The target is TsaE, a tRNA threonylcarbamoyladenosine biosynthesis protein from an unclassified member of the candidate division Zixibacteria. The site considered here includes a beta strand, nearby loops and part of a helix.

Target sequence: MNRISHSEKDTFDFGHDFASRLSANDFIGLYGELGAGKTAFTRGLCRGLGCLVEAHSPTYNIVNIYPGRIEVVHIDLYRIENDLDEIGWTDLIDSGRVVIVEWAEKAKKELPNKRFDVFFAVIDENQRQIRIEQINDFGN

The starting design is a minibinder of 63 residues: MSKKYELKVKKFKINGDRWASVEVWEIDLKTGKRHVVIAYITPEEDMDEYVKEFEEYIEEVEQ

Modelled complex:
């Protein structure tokens, strides 16, 4: 799935539409530079999952859990280097909630084999390319 | 009547920096089972803002 977004609202709407494909325990990794639209997409996703509170990206929080029709764990790894155990990563990603991880590349080998990866690229000041891949790795 | 909500605050360090987990727990009064419905892991200096916000949330859901 590949889309060009022309605004923050367009990115939000894409996240909202994508939420219809998600179920409890699904894991979504978000990849892209600061300002590429990860937070707007997440807000749309959370709205589509029926979150009872508005999903914010407080730049300073690491973990937010949101109540709703489908509960959400929102993790931002921007400030994390090697500290996944200290935030309770294992329990967070295996909690029966939809898990959304910003800066997911920092989790490296800790990413679940079954997940969605969402890549954000800045095209210009108003346009973003958003690409969603479904990952089903089979370990050998 | 069947649900109770509790606020919990936990403090901890990551790489020498002070953090807080501000949590709202939902408790099923019939079974005693409990789970987290809202939680923010935030810099300790910001925790009071979320304590206030979550106290307001609990008041709303228990009405």
């Amino acid at each position: 799935m590949n889309r060009i977004s022309h605004s923050e609202k367009d990115t939000f709407d894409f996240g909202h539409d994508f939420a219809s494909r998600l179920s409890a325990n699904d894991f979504i990794g978000l990849y892209g530079e600061l300002g590429a639209g990860k937070t707007a997409f997440t807000r749309g996703l959370c709205r589509g999952l029926g979150c009872l509170v508005e999903a914010h990206s407080p730049t300073y929080n690491i973990v937010n859990i949101y109540p709703g029709r489908i509960e959400v764990v929102h993790i931002d790894l921007y400030r994390i280097e090697n500290d996944l155990d200290e935030i309770g990563w294992t329990d967070l990603i295996d909690s029966g909630r939809v898990v959304i991880v910003e800066w997911a590349e920092k989790a490296k080998k800790e990413l679940p084999n079954k997940r969605f990866d969402v890549f954000f690229a800045v095209i210009d000041e108003n346009q973003r390319q958003i690409r969603i891949e479904q990952i089903n790795d089979f370990g050998n | 009547m069947s649900k109770k909500y509790e606020l919990k605050v936990k403090k901890f360090k990551i790489n020498g920096d002070r953090w807080a987990s501000v949590e709202v727990w939902e408790i099923d009064l019939k079974t005693g089972k409990r789970h987290v419905v809202i939680a923010y892991i935030t810099p300790e200096e910001d925790m009071d803002e979320y304590v206030k916000e979550f106290e307001e949330y609990i008041e709303e859901v228990e009405q």

Every structure and effect described here comes from computation, not measurement. Each step edits the template, meaning the best design so far, and is compared with it.

## Step 1: Position 43

The starting design has no reliable placement on the target, so its contacts are unknown. What follows from changing proline 43 to tyrosine in the binder's third strand?

Prediction: The edit is expected to hurt, and Pro43 stays. The placement remains uncertain, so contacts cannot explain the loss.

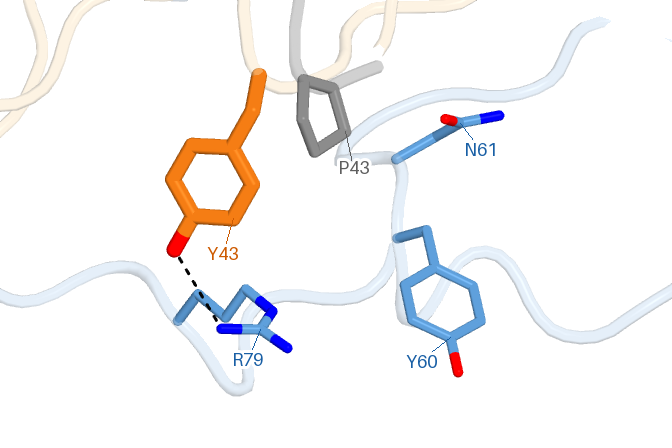
Proline 43 to tyrosine, with the old side chain in gray, the new in orange, and target Tyr60, Asn61 and Arg79 in blue. Throughout, dashed lines are the polar contacts of just the one model drawn; only those that persist from model to model count as bonds in the text.

## Step 2: Position 14

What does isoleucine 14 to methionine do in the binder's first strand?

Prediction: The edit is predicted to be harmless, but it brings no gain and no settled pose, so Ile14 remains. Both side chains are hydrophobic and similar in size, which may be why little changes.

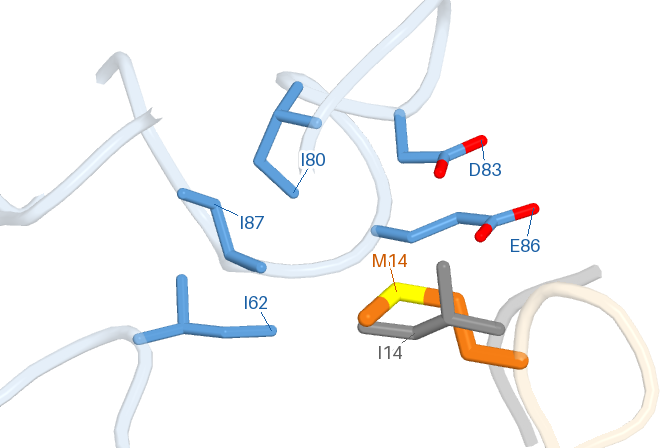
Isoleucine 14 to methionine, with target Ile62, Ile80, Asp83, Glu86 and Ile87.

## Step 3: Positions 19, 42, 43 and 50

This step combines tryptophan 19 to serine in the binder's second strand, threonine 42 to serine and proline 43 to aspartate in its third, and tyrosine 50 to glutamine in its helix. How does the set fare?

Prediction: The predicted effect is negative, and all four are discarded. With the pose still unresolved, no single edit can be blamed.

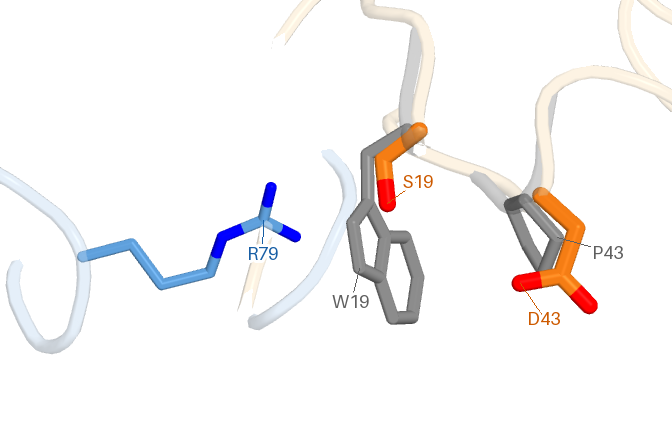
Tryptophan 19 to serine and proline 43 to aspartate, with target Arg79 and the old binder overlaid on the new pose.

## Step 4: Position 57

Tyrosine 57 to alanine removes an aromatic ring from the binder's helix. Does it matter?

Prediction: The variant is predicted to bind more weakly, so Tyr57 is retained. The ring may support the fold or the interface, but there is no dependable pose to tell which.

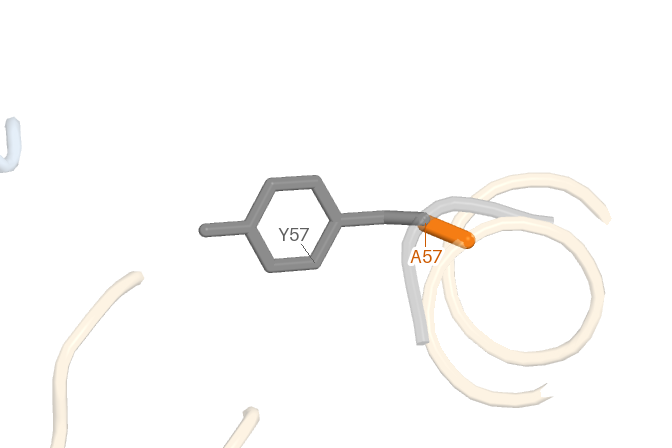
Tyrosine 57 to alanine, with the old binder overlaid on the new pose and no target residue near enough to draw.

## Step 5: Position 46

Aspartate 46 to glutamate lengthens an acidic side chain in the binder's helix. What is the effect?

Prediction: Predicted binding is essentially unchanged, as might suit an edit that preserves charge. The placement stays doubtful, and the template keeps Asp46.

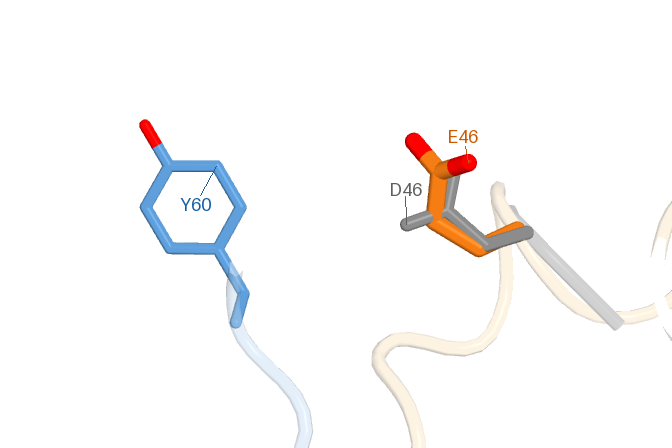
Aspartate 46 to glutamate, with target Tyr60.

## Step 6: Position 41

What happens when the binder's third strand changes from isoleucine 41 to leucine?

Prediction: The edit is predicted to diminish binding and is dropped. No trustworthy contacts emerge, though isoleucine branches next to the backbone and generally suits strands better, which may contribute.

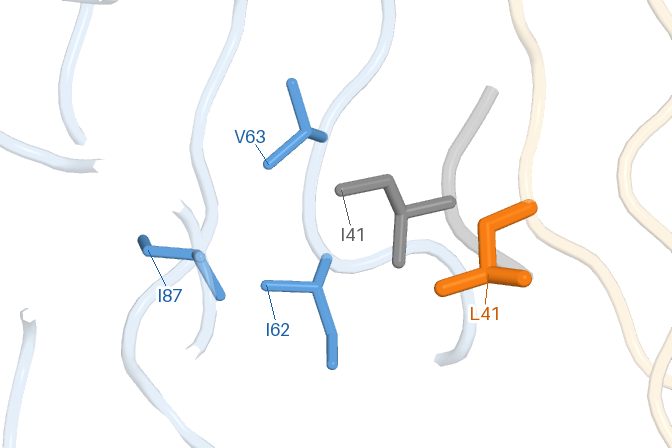
Isoleucine 41 to leucine, with target Ile62, Val63 and Ile87.

## Step 7: Position 12

Phenylalanine 12 to glutamate trades a ring for a charge in the binder's first strand. How does the design respond?

Prediction: The trade is predicted to be harmful, so Phe12 stays. Glutamate may support the strand less well, but the pose is too uncertain to supply a reason.

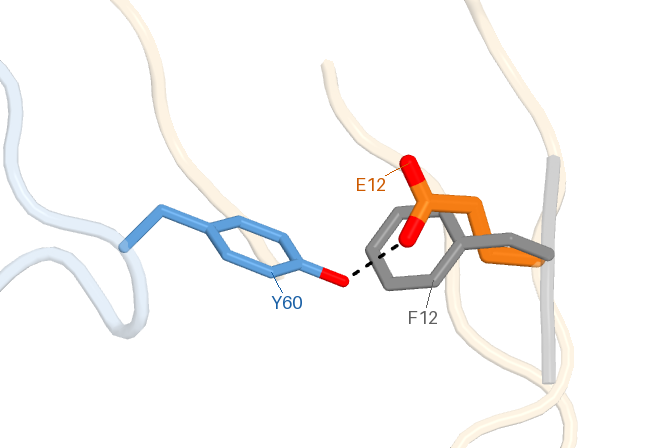
Phenylalanine 12 to glutamate, with target Tyr60 and the old binder overlaid on the new pose.

## Step 8: Position 50

The template is still the starting design. What does tyrosine 50 to histidine do in its helix?

Prediction: The edit is predicted to boost binding and is carried forward. The binder now has a credible pose, its third strand pairing with the target's backbone at Ile62, Val63 and Ile65. His50 only grazes target Asn61, so its own contacts explain little; perhaps the smaller ring lets the binder settle.

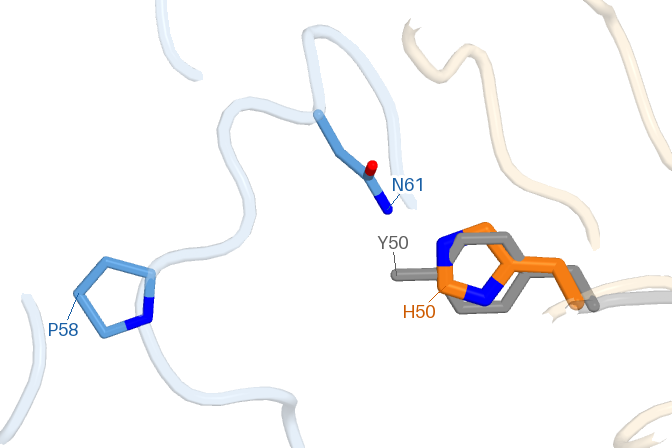
Tyrosine 50 to histidine, with target Pro58 and Asn61.

## Step 9: Position 50

Binder His50 makes only marginal contact with target Asn61. What comes of histidine 50 to arginine?

Prediction: Arginine is expected to hurt, and His50 stays. Arg50 finds no lasting partner, although binder Tyr40 gains packing against target Asn61. A compact ring may fit here better than either a long, charged chain or the larger tyrosine.

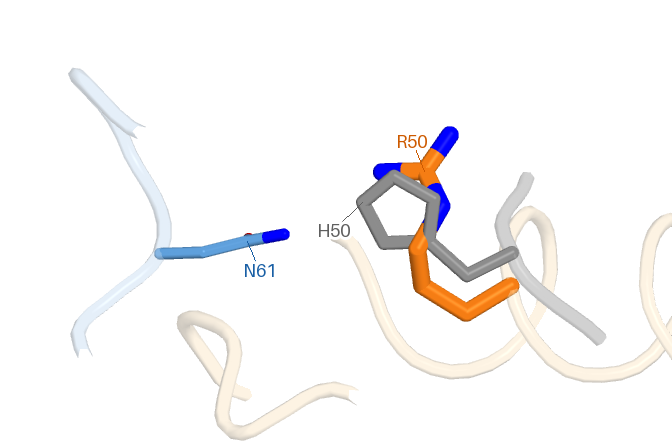
Histidine 50 to arginine, with target Asn61.

## Step 10: Positions 15, 39, 41 and 43

Binder Asn15, in a loop, hydrogen bonds to target Asp83. In the binder's third strand, Ala39 pairs with and packs against target Ile65, while Pro43 rests on target Tyr60. Between them, Ile41 pairs with target Ile62 and Val63 and packs against both and Ile87. What follows from asparagine 15 to glutamate, alanine 39 to valine, isoleucine 41 to arginine and proline 43 to alanine?

Prediction: The predicted effect is strongly negative, and the set is rejected. The binder loses its defined pose. Putting arginine into a hydrophobic patch is a plausible cause, but its effect cannot be separated from the others.

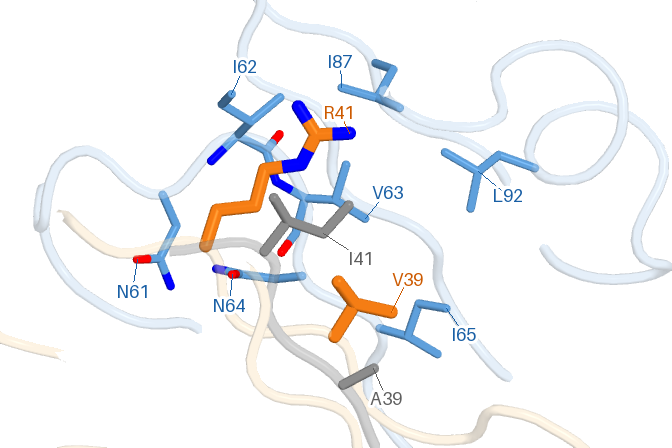
Isoleucine 41 to arginine and alanine 39 to valine, overlaid on the earlier pose, with target residues including Ile62, Val63, Ile65 and Ile87.

## Step 11: Position 40

Tyr40, in the binder's third strand, hydrogen bonds to target His56 and packs against it and Asn64. How does tyrosine 40 to tryptophan fare?

Prediction: The variant is predicted to bind more weakly, so Tyr40 remains. Trp40 lies against target Asn64 and Tyr66 but gives up His56, and binder Ile41 loses its packing on target Ile87. The bulkier ring lacks tyrosine's hydroxyl and may also displace the strand.

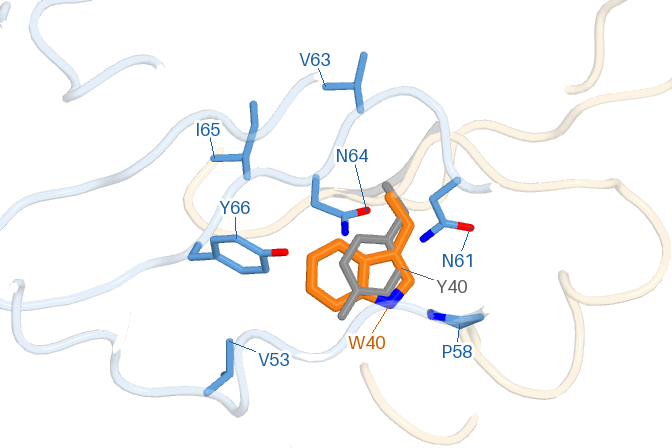
Tyrosine 40 to tryptophan, with target residues including Pro58, Asn61, Asn64 and Tyr66.

## Step 12: Position 39

Binder Ala39 both packs against target Ile65 and hydrogen bonds with it, backbone to backbone. What does alanine 39 to glycine do?

Prediction: The edit is predicted to be helpful and enters the template. Gly39 keeps the backbone bond and loses the packing. Glycine is usually unfavorable in strands, but removing the methyl group may let these two strands meet more comfortably.

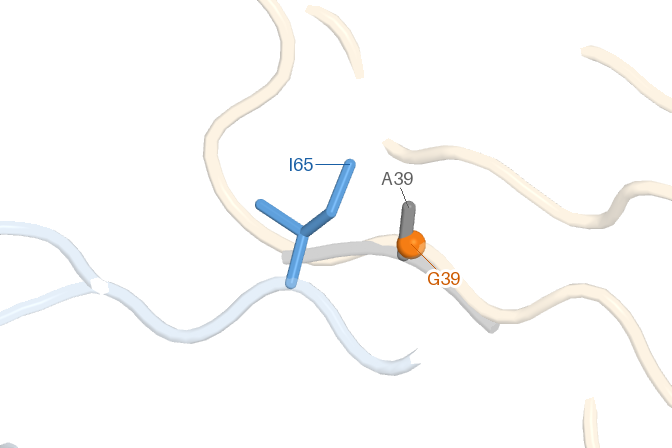
Alanine 39 to glycine, with target Ile65.

## Step 13: Position 19

Trp19, in the binder's second strand, leans on target Ile62 and Arg79. What is the effect of tryptophan 19 to tyrosine?

Prediction: The design is predicted to bind more tightly, and Tyr19 is adopted. It still packs against target Ile62, but no longer against Arg79. The smaller ring may cover the hydrophobic isoleucine with less crowding.

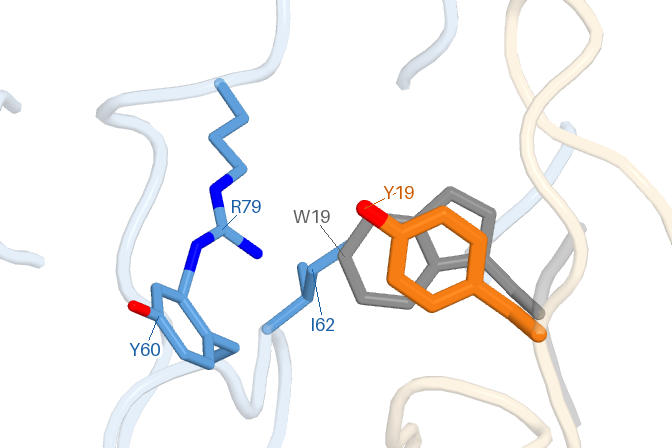
Tryptophan 19 to tyrosine, with target Tyr60, Ile62 and Arg79.

## Step 14: Positions 12, 15, 38 and 46

Binder Phe12 brushes target Glu86, and binder Asn15 hydrogen bonds to target Asp83. Ile38, in the binder's third strand, packs against target Val53 and Pro67, while binder Asp46 has no consistent contact. What comes of phenylalanine 12 to methionine, asparagine 15 to alanine, isoleucine 38 to leucine and aspartate 46 to phenylalanine?

Prediction: The predicted effect is positive, and all four join the template. Met12 still only brushes target Glu86, to which the backbone of Ala15 now hydrogen bonds. Leu38 keeps target Pro67 alone, and Phe46 packs against target Tyr60.

Elsewhere, binder Ile14 shifts from target Ile80 and Asp83 to Ile62 and Ile87. Binder Tyr40 gains target Pro58, and binder Ile41 stops packing against target Ile62. The new aromatic contact and the more hydrophobic setting of Ile14 could both contribute, but no edit is tested alone.

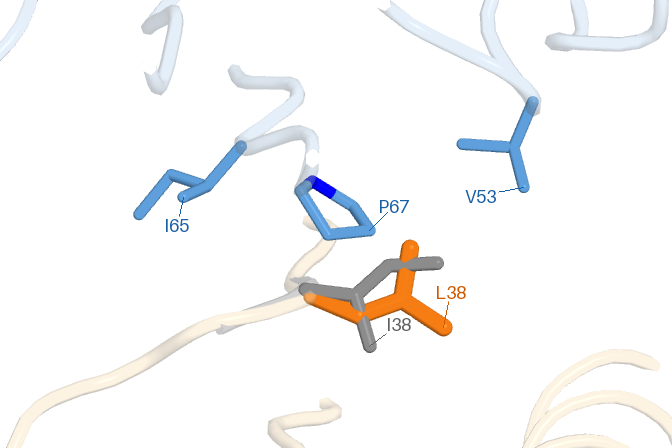
Isoleucine 38 to leucine, with target Val53, Ile65 and Pro67.

## Step 15: Positions 14, 15, 37 and 42

Binder Ile14 sits against target Ile62 and Ile87, and binder Ala15 bonds through its backbone to target Glu86. In the binder's third strand, Val37 skims target Ile65, Tyr66, Pro67 and Glu71, while Thr42 hydrogen bonds to target Asn61. What happens with isoleucine 14 to histidine, alanine 15 to lysine, valine 37 to isoleucine and threonine 42 to serine?

Prediction: The combination is predicted to diminish binding sharply and is discarded. The binder can no longer be placed reliably. A polar histidine may suit the two target isoleucines poorly, though any of the edits could be responsible.

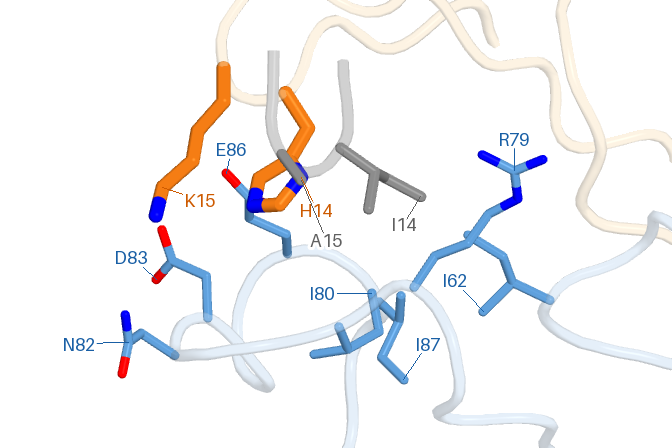
Isoleucine 14 to histidine and alanine 15 to lysine, overlaid on the earlier pose, with target residues including Ile62, Asp83, Glu86 and Ile87.

## Step 16: Position 12

Binder Met12 has only a glancing contact with target Glu86. What does methionine 12 to tyrosine do?

Prediction: The edit is expected to hurt badly, so Met12 stays. Tyr12 makes the same faint contact, yet binder Tyr40 and His50 both lose their packing against target Pro58. Local contacts do not explain the loss; the rigid ring may alter how the whole binder sits.

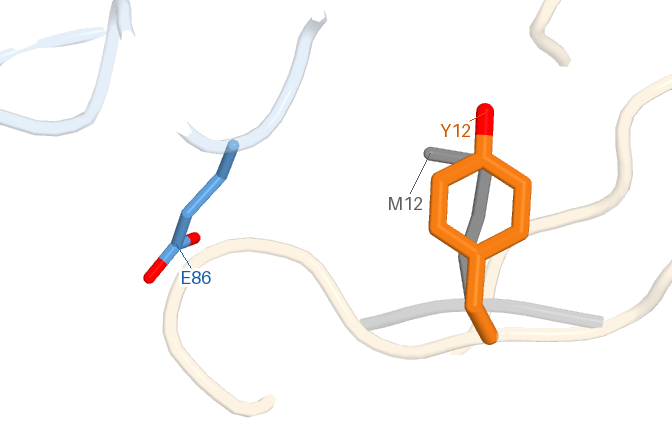
Methionine 12 to tyrosine, with target Glu86.

## Step 17: Position 40

Binder Tyr40 now packs against target Pro58, Asn61 and Asn64. How does tyrosine 40 to serine fare?

Prediction: The edit is predicted to be harmful, and Tyr40 is kept. Ser40 hydrogen bonds to target Asn64. Binder His50 gains a hydrogen bond to target Asn61, but loses one to target Tyr60 along with its packing on Pro58. The new bonds apparently cannot replace the surface covered by the ring.

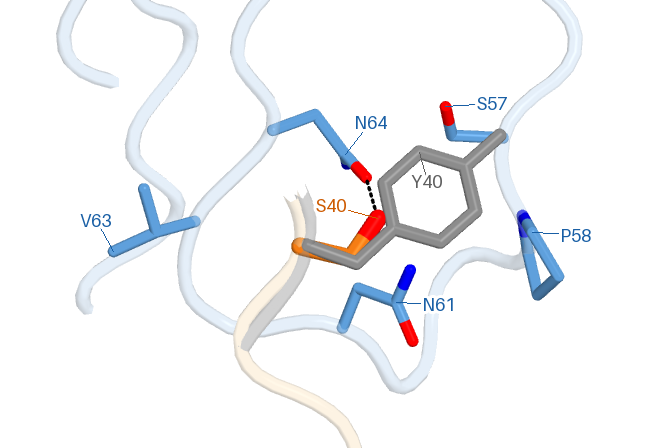
Tyrosine 40 to serine, with target Ser57, Pro58, Asn61, Val63 and Asn64.

## What the target wants

The best design is the template from step 14, which has a confidently modelled interface and is predicted to bind far more tightly than the start. Its new residues are Met12, Ala15, Tyr19, Leu38, Gly39, Phe46 and His50.

Final sequence: MSKKYELKVKKMKIAGDRYASVEVWEIDLKTGKRHVVLGYITPEEFMDEHVKEFEEYIEEVEQ

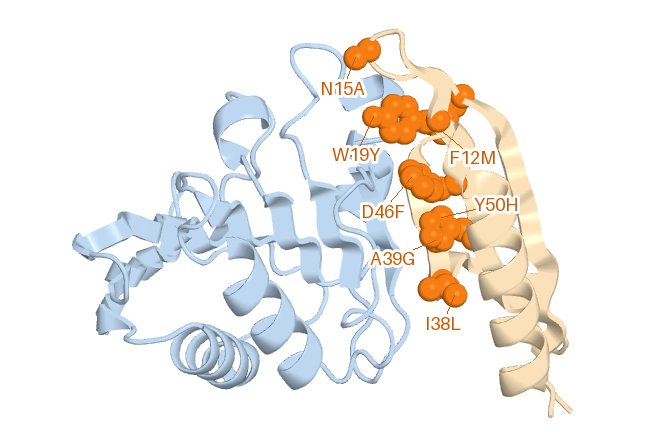
The final complex, with the target in pale blue, the binder in pale orange and the side chains that differ from the start as orange spheres.

The predictions favor a binder strand that pairs with the target's backbone at Ile62, Val63 and Ile65. Along that binder strand they prefer glycine at 39, tyrosine at 40, and isoleucine at 41 against target Val63 and Ile87. Binder Thr42 adds a hydrogen bond to target Asn61, and binder His35 and Val36, never edited, bond to target Glu71 and Arg97 respectively.

Around the strand, the favored design uses hydrophobic side chains and rings. Binder Ile14 and Tyr19 cover target Ile62, binder Pro43 and Phe46 meet target Tyr60, and binder Leu38 and Tyr57 rest on target Pro67. A compact histidine at binder position 50 fits beside target Pro58 and Tyr60. Met12, Ala15, Leu38 and Phe46 are supported over the starting residues only as a group.

In the binder, the predictions disfavor tyrosine or glutamate at 12, tryptophan or serine at 40, leucine at 41, tyrosine at 43, arginine at 50 and alanine at 57. Less certainly, they argue against polar or charged side chains at 14 and 41, which face the target's hydrophobic patch.